# Designing a nanobody against a chagasin domain protein

The target is the proteinase inhibitor I42 chagasin domain-containing protein from Rhodocyclales.

Target sequence: MAMKRWFVVLGLASLLNGCAPSLFPVEMPVTASLSDSGGTASLIPYQPLVVRLPTNPSTGYVWSYTVTGDDVLRLDTVTGEAPAPDGMVGVPGLEVWSFRAQGTGRAVLTYIYARPWEKNTLPAKIFTLTVVVSPAR

Starting nanobody (numbered sequentially, without an antibody scheme): QVQLVESGGGLVQSGDSLRLSCTASGRLSDFVSFGWYRQAPGKRRELVADIRYNGNTNYADSVKGRFTISRDNTKDTVYLQMNSLKPEDTAVYYCNALSMRNLKQYWGKGTQVTVSS

Co-folded model of the target and the binder:
Amino acid sequence: MAMKRWFVVLGLASLLNGCAPSLFPVEMPVTASLSDSGGTASLIPYQPLVVRLPTNPSTGYVWSYTVTGDDVLRLDTVTGEAPAPDGMVGVPGLEVWSFRAQGTGRAVLTYIYARPWEKNTLPAKIFTLTVVVSPAR
Amino acid sequence: QVQLVESGGGLVQSGDSLRLSCTASGRLSDFVSFGWYRQAPGKRRELVADIRYNGNTNYADSVKGRFTISRDNTKDTVYLQMNSLKPEDTAVYYCNALSMRNLKQYWGKGTQVTVSS
């Protein structure tokens, strides 16, 4: 009944050692920019991937993307950062694309930078990134 | 309207080599990338290797050092040279192409590779 409560506490402490407060890990985002094109990003499940791409909307060029390979990325948000206001002379802003890893596997993230009305031209820029999502250690 | 035709699959012994070919009905220069994928029974389709418009290549860890992807623009053909084949490489192999113009994917019908011990 109550006379062995301290032994029960010791037993619970042993179980809690196996369940030490494992706060969900706050994994730093993996970031990529144009200079990372052709490279590889290594993620664990639920880790963010942030892709920062230069854009100048006044030129009519827009980024379009696709993911090939395994279904390991989910797009969360796309946000813009305006260029510095003091110049306004062709200084590009940034598009910031935030993805989240899901599952495990290998995928390729591909972007093209093009004007939608120029249907028979090659894109002005291409960005590719291999994404490998592996189980957490 | 883009057609991809794979060939070169077959039944081989462990340690053997095979070369897969994928011929496109259009020019290879119209594509961001070509990839080889494989699907074993009961498994998800996985990316094995890709070759990009600028010549860069990437390989799954399980095939790195054994497989080589290449292309010949004069024949509009992409190759997968598979050396030191293992039973674990047994799968249907699919060619994939990614259009530069609209990022549309095109797939071949696949070619069977079977590696017995």

All structures and binding effects here are computed predictions, not laboratory measurements.

## The CDR loops and the target's strands

Problem. The first design combines D50G and R52P in CDR2 with L98G and L103T in CDR3. The binder's Asp50 grazes target Val108, Arg52 contacts Thr128 and hydrogen-bonds to Thr130, Leu98 rests on Thr66, Thr68 and Thr110, and Leu103 covers Ser64, Tyr65, Thr66 and Ile112. Is this a predicted upgrade or downgrade for binding?

Solution. A large downgrade, with no reliable placement on the target. Shrinking both leucines may cost nonpolar contact, but no single edit can be blamed.

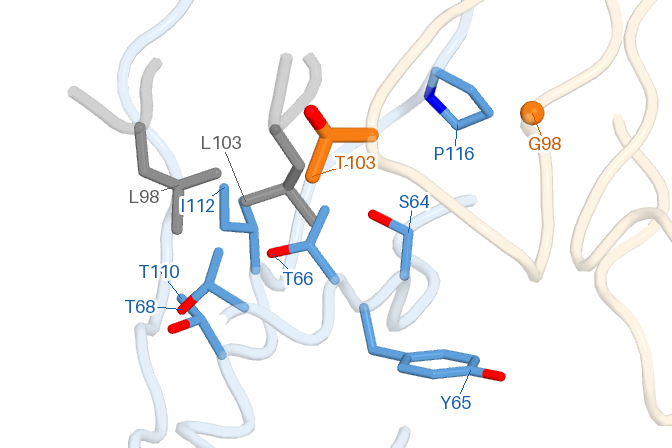
L103T and L98G near target Tyr65, Thr66, Thr68, Thr110 and Ile112, with old side chains gray, new ones orange and target residues blue. Throughout, dashed lines are the polar contacts of just the one model drawn; some don't hold up in repeat predictions, and the text doesn't count them.

Problem. The next design carries V32Q, D50M, R101H and L103P. Besides the Asp50 and Leu103 contacts above, binder Val32 in CDR1 touches target Thr110, and Arg101 in CDR3 hydrogen-bonds to the backbone of target Lys119. Would these edits be expected to mature affinity?

Solution. No, predicted affinity erodes sharply, and the binding mode is uncertain. Proline might distort CDR3, though the four effects cannot be separated.

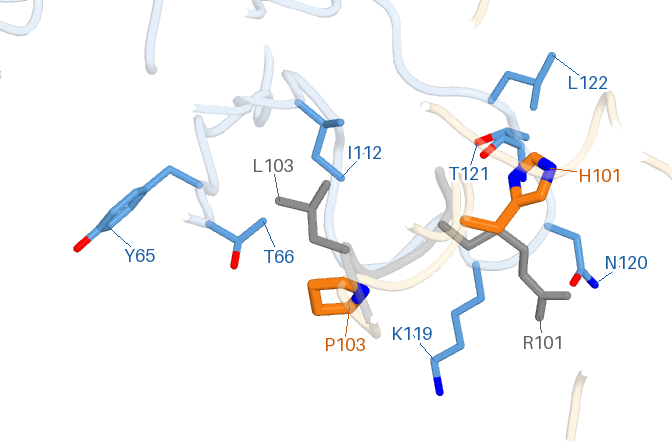
L103P and R101H, laid onto the earlier pose, near target Tyr65, Ile112, Lys119 and Asn120.

Problem. Binder Asn102 in CDR3 has no steady target contact. With N102G, would the modelled complex be more or less stable?

Solution. Much less stable, with no convincing arrangement. Contacts do not explain this; glycine may loosen the loop that positions the neighboring side chains.

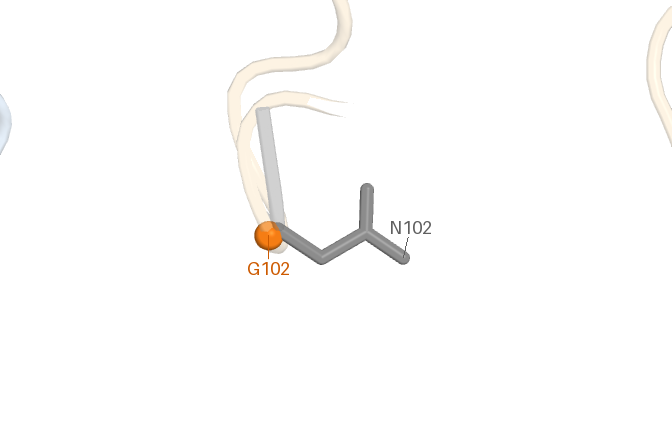
N102G, laid onto the earlier pose, with no target residue close enough to draw.

Problem. Binder Leu98 lies across target Thr66, Thr68 and Thr110. Is L98I a predicted upgrade or downgrade?

Solution. A large downgrade, without a dependable pose. Isoleucine is the same size but branches nearer the backbone, suggesting that shape matters on this threonine patch.

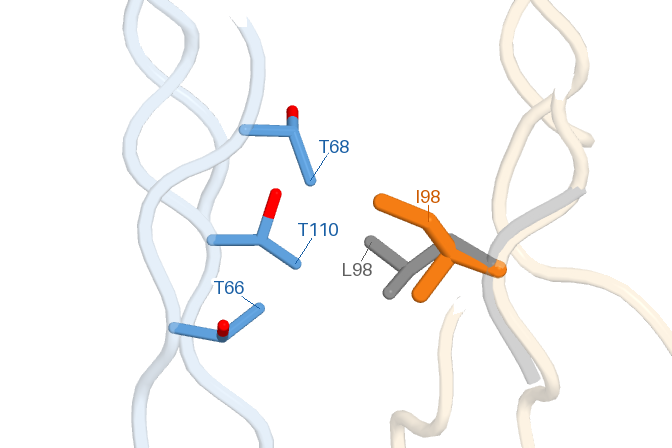
L98I, laid onto the earlier pose, beside target Thr66, Thr68 and Thr110.

Problem. Binder Ser33 in CDR1 makes no consistent contact with the target. Would S33I be expected to mature affinity?

Solution. Yes, predicted affinity improves. Ile33 reaches target Val108, probably covering a nonpolar surface that the small, polar serine leaves open. This design becomes the parent sequence, against which further edits are judged.

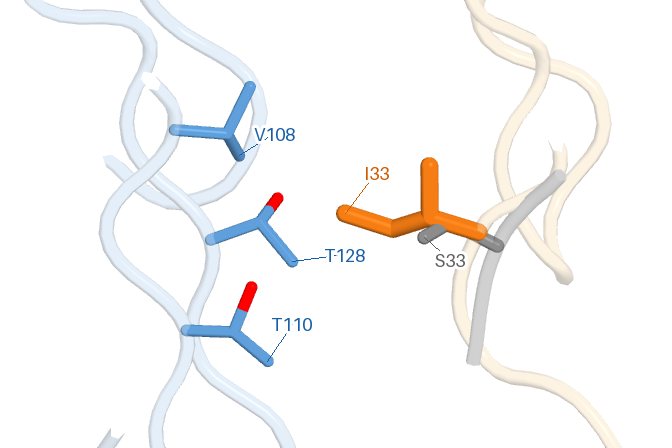
S33I near target Val108, Thr110 and Thr128.

Problem. Binder Leu103 sits against target Ser64, Tyr65, Thr66 and Ile112. Would L103I make the modelled complex more or less stable?

Solution. Much less stable. Ile103 touches the same four residues, and binder Leu47 even gains contact with target Gly69, so the contacts leave the loss unexplained. The different branching may fit poorly.

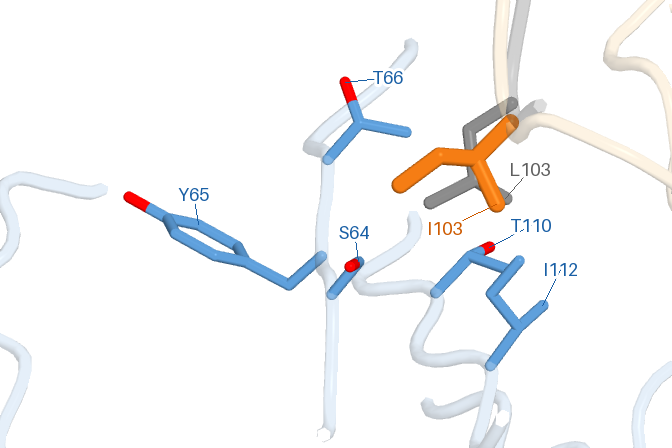
L103I against target Ser64, Tyr65, Thr66 and Ile112.

## CDR2 and the strands around Thr128

Problem. This design changes CDR2 with D50Y, R52Y, N58S and Y59R. In the parent sequence, Asp50 brushes target Val108, Arg52 hydrogen-bonds to Thr128 and Thr130, Asn58 touches Thr130 and hydrogen-bonds to Arg106, and the Tyr59 backbone also bonds to Arg106. Is the prediction an upgrade or a downgrade?

Solution. A large downgrade, with no trustworthy pose. Disrupted hydrogen bonds, crowding by tyrosines or a new positive charge near target Arg106 could each contribute.

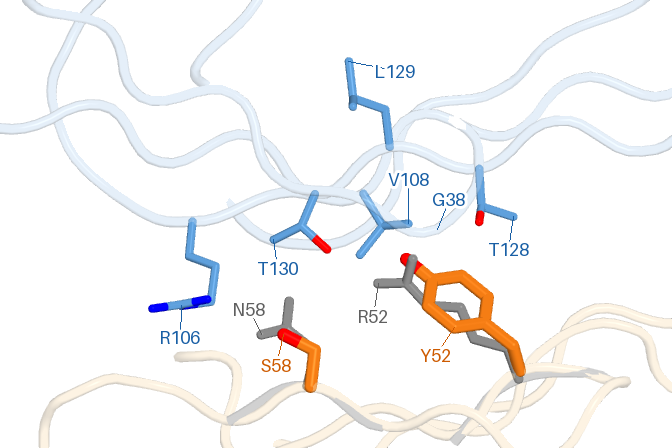
R52Y and N58S, laid onto the earlier pose, near target Arg106, Val108, Thr128 and Thr130.

Problem. Binder Tyr53 in CDR2 leans on target Ile126. Would Y53F be expected to mature affinity?

Solution. No, predicted affinity falls. Phe53 still meets Ile126, so no lost contact accounts for the result. The hydroxyl may suit a partly exposed position.

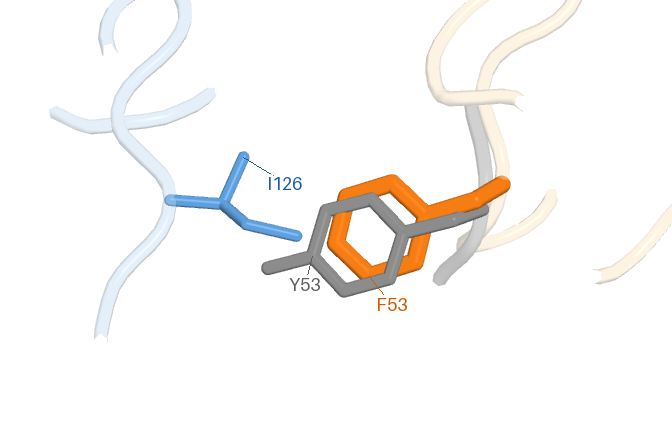
Y53F beside target Ile126.

## CDR3 and the loop around Leu122

Problem. Binder Met100 nestles against target Leu122, Pro123 and Ile126. With M100F, would the modelled complex be more or less stable?

Solution. Much less stable. Phe100 keeps all three partners, but binder Arg101 loses its hydrogen bond to the backbone of target Asn120. A rigid ring may fit less easily than flexible methionine and displace its neighbor.

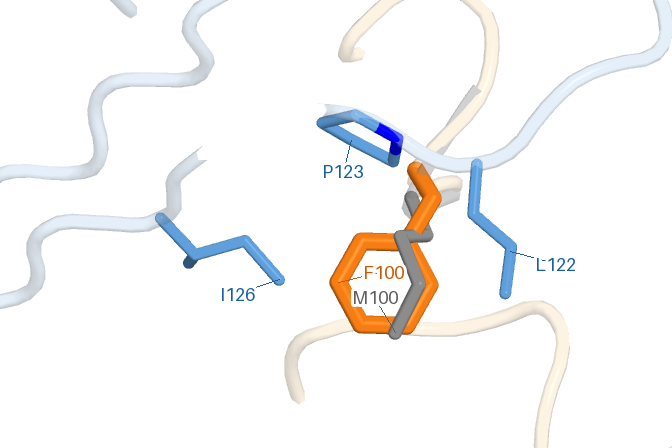
M100F against target Leu122, Pro123 and Ile126.

Problem. In the parent sequence, Arg101 touches target Asn120 and hydrogen-bonds to its backbone. Is R101F a predicted upgrade or downgrade?

Solution. An upgrade. Phe101 gives up the hydrogen bond but lies along target Asn120, Thr121 and Leu122, and this broader contact likely outweighs the loss. The parent sequence now carries S33I and R101F.

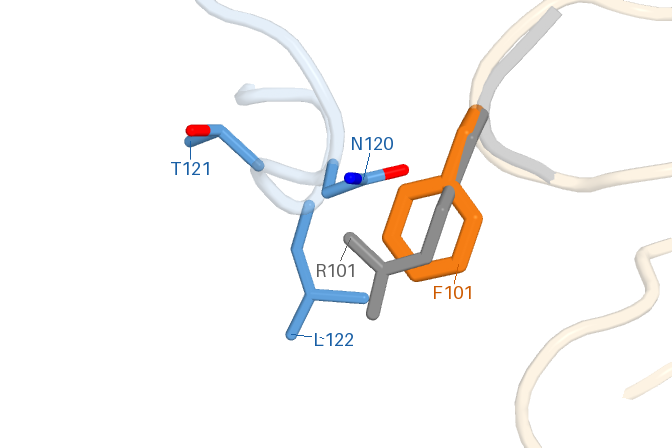
R101F alongside target Asn120, Thr121 and Leu122.

Problem. Binder Gln105 in CDR3 contacts target Thr68. Would Q105Y be expected to mature affinity?

Solution. No, predicted affinity drops steeply, and the binder finds no well-defined position. Tyrosine may be too bulky for the space beside Thr68.

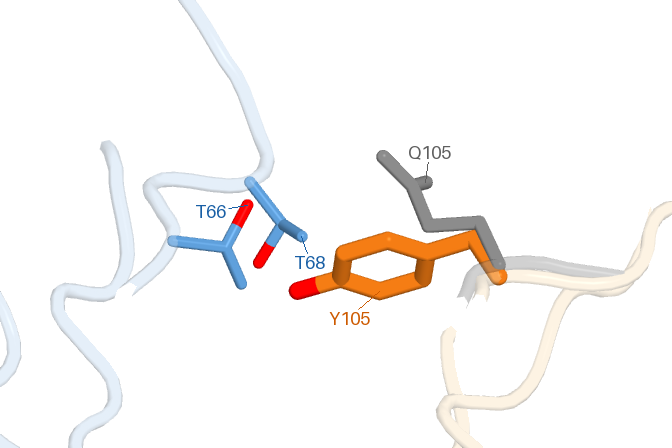
Q105Y, laid onto the earlier pose, near target Thr66 and Thr68.

Problem. Binder Phe101 spans target Asn120, Thr121 and Leu122. Would F101Y make the modelled complex more or less stable?

Solution. About equally stable. Tyr101 has the same partners, suggesting that the ring does the work and the hydroxyl adds little. The parent sequence keeps Phe101.

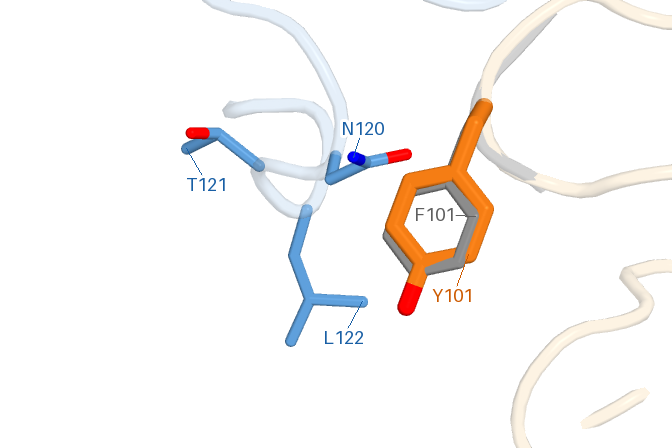
F101Y alongside target Asn120, Thr121 and Leu122.

## The CDR loops around Thr110, Ile112 and Ile126

Problem. Binder Val32 rests on target Thr110. Is V32I a predicted upgrade or downgrade?

Solution. Neither; a sideways move. Ile32 keeps Thr110 and also reaches target Ile126, but the extra contact seems too small to matter. The parent sequence is unchanged.

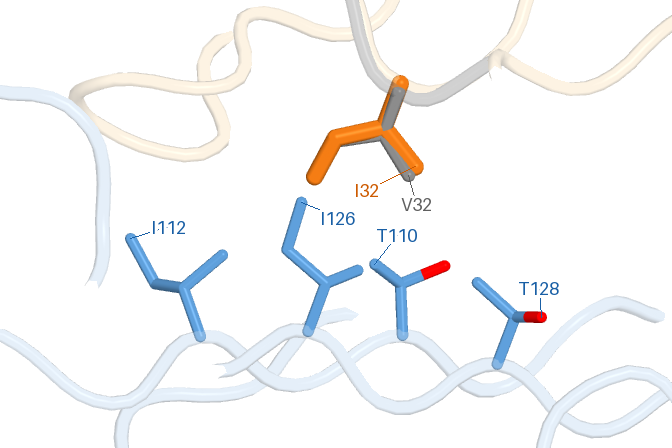
V32I near target Thr110 and Ile126.

Problem. Binder Leu103 still covers target Ser64, Tyr65, Thr66 and Ile112. Would L103M be expected to mature affinity?

Solution. No, predicted affinity erodes badly. The pose shifts, and Met103 meets target Gly80 instead. Binder Leu98 loses target Thr68, and Met100 loses Ile126. Since isoleucine also fares poorly, leucine's particular shape probably helps seat CDR3.

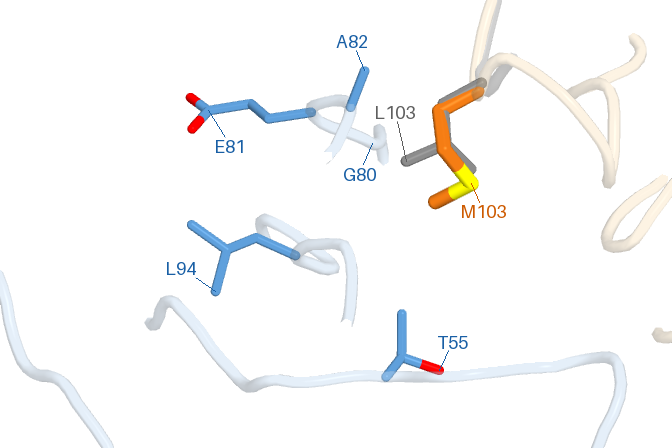
L103M, with the old binder laid onto the new pose, near target Thr55, Gly80 and Leu94.

Problem. This design combines V32Y, D50L, N58H and L103I. Binder Val32 touches target Thr110, Asp50 skims Val108, Asn58 hydrogen-bonds to Thr130, and Leu103 covers Ser64 through Thr66 and Ile112. Would the modelled complex be more or less stable?

Solution. Much less stable, and the binder docks differently. Its Tyr32 meets target Pro57 and hydrogen-bonds to Glu95, Leu50 touches Val78, His58 touches Leu75, and Ile103 lies by Thr55, Pro57 and Gly80. L103I is unfavorable alone and may contribute, but the other edits' roles are unresolved.

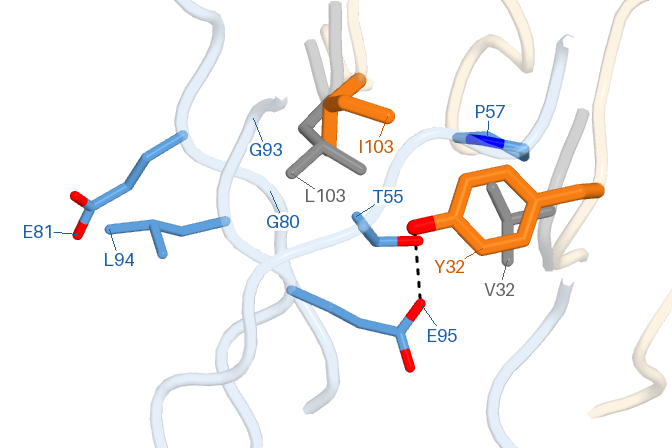
L103I and V32Y, with the old binder laid onto the new pose, near target Thr55, Pro57, Gly80 and Glu95.

Problem. In the current parent sequence, Met100 contacts target Pro123 and Ile126. Is M100L a predicted upgrade or downgrade?

Solution. A downgrade. Leu100 retains both partners, so the contacts give no explanation. Together with M100F, this suggests a preference for a slender, unbranched chain.

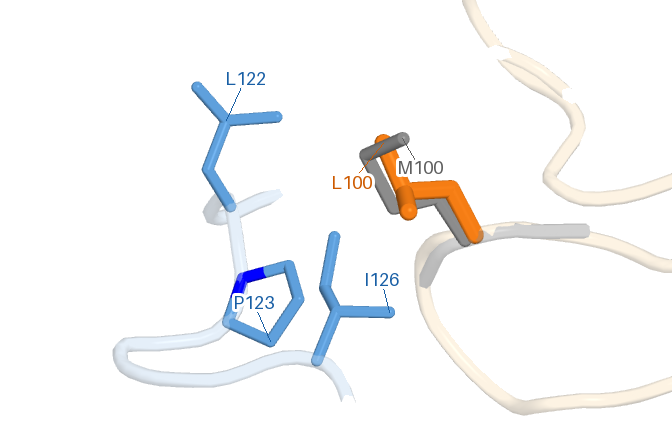
M100L near target Leu122, Pro123 and Ile126.

Problem. This design carries D30N and V32I in CDR1, with R52L and N54E in CDR2. Binder Asp30 and Asn54 have no steady target partners, Val32 touches target Thr110, and Arg52 touches Val108 and hydrogen-bonds to Thr130. Would these edits be expected to mature affinity?

Solution. Yes, predicted affinity improves, and all four are kept. Binder Ile32 adds target Ile126, Leu52 lies on Val108 and Thr128, and Glu54 hydrogen-bonds to Thr128, while Asn30 has no steady partner. The unedited Asn56 gains a hydrogen bond to the backbone of target Gly38. Nonpolar contact with polar bonds alongside plausibly suits these valine and threonine side chains. V32I alone makes little difference, and no single edit can claim the gain.

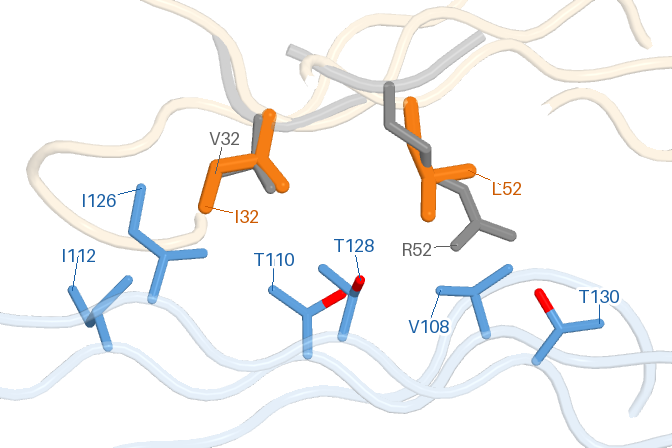
R52L and V32I near target Val108, Thr110, Ile126 and Thr128.

## The whole interface

The best design carries D30N, V32I, S33I, R52L, N54E and R101F. Its interface is confidently modelled, and it is predicted to bind far better than the starting nanobody.

Final sequence: QVQLVESGGGLVQSGDSLRLSCTASGRLSNFIIFGWYRQAPGKRRELVADILYEGNTNYADSVKGRFTISRDNTKDTVYLQMNSLKPEDTAVYYCNALSMFNLKQYWGKGTQVTVSS

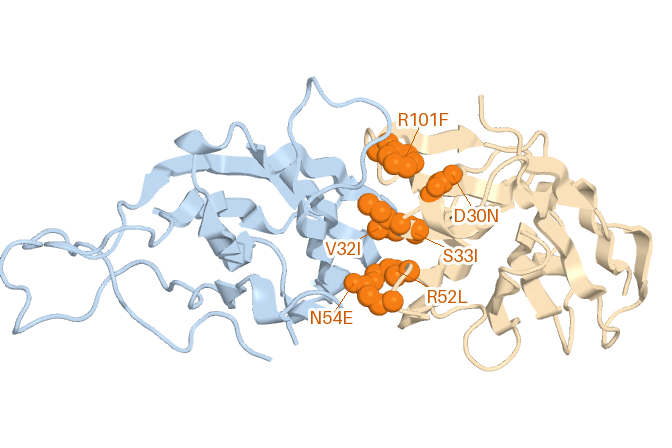
The final complex, with the target pale blue, the binder pale orange and side chains that differ from the start as orange spheres.

The predictions favor closely fitted nonpolar side chains on this target's strands. In CDR3, they favor leucine at binder position 98 for the target's threonine patch and at 103 for Ser64 through Thr66 and Ile112. Flexible Met100 suits the target's Pro123 and Ile126, and either phenylalanine or tyrosine at 101 suits its Asn120 to Leu122 loop. Binder Ile33 covers target Val108, valine or isoleucine serves at 32, and Tyr53 is preferred against Ile126. Leu52 and Glu54 are supported only as part of a group.

Polar contacts complete the modelled interface. Binder Tyr37 and Asn56 hydrogen-bond to the backbones of target Gly69 and Gly38, respectively, and Asn58 bonds to Thr130. Target Arg106 engages the binder's Tyr59 backbone and forms a salt bridge with Asp61, although binder Lys64 places a like charge nearby.

The predictions argue against glycine at binder position 102, tyrosine at 105 and even conservative swaps at 53, 98, 100 and 103. On this surface, side-chain shape appears to matter as much as hydrophobicity.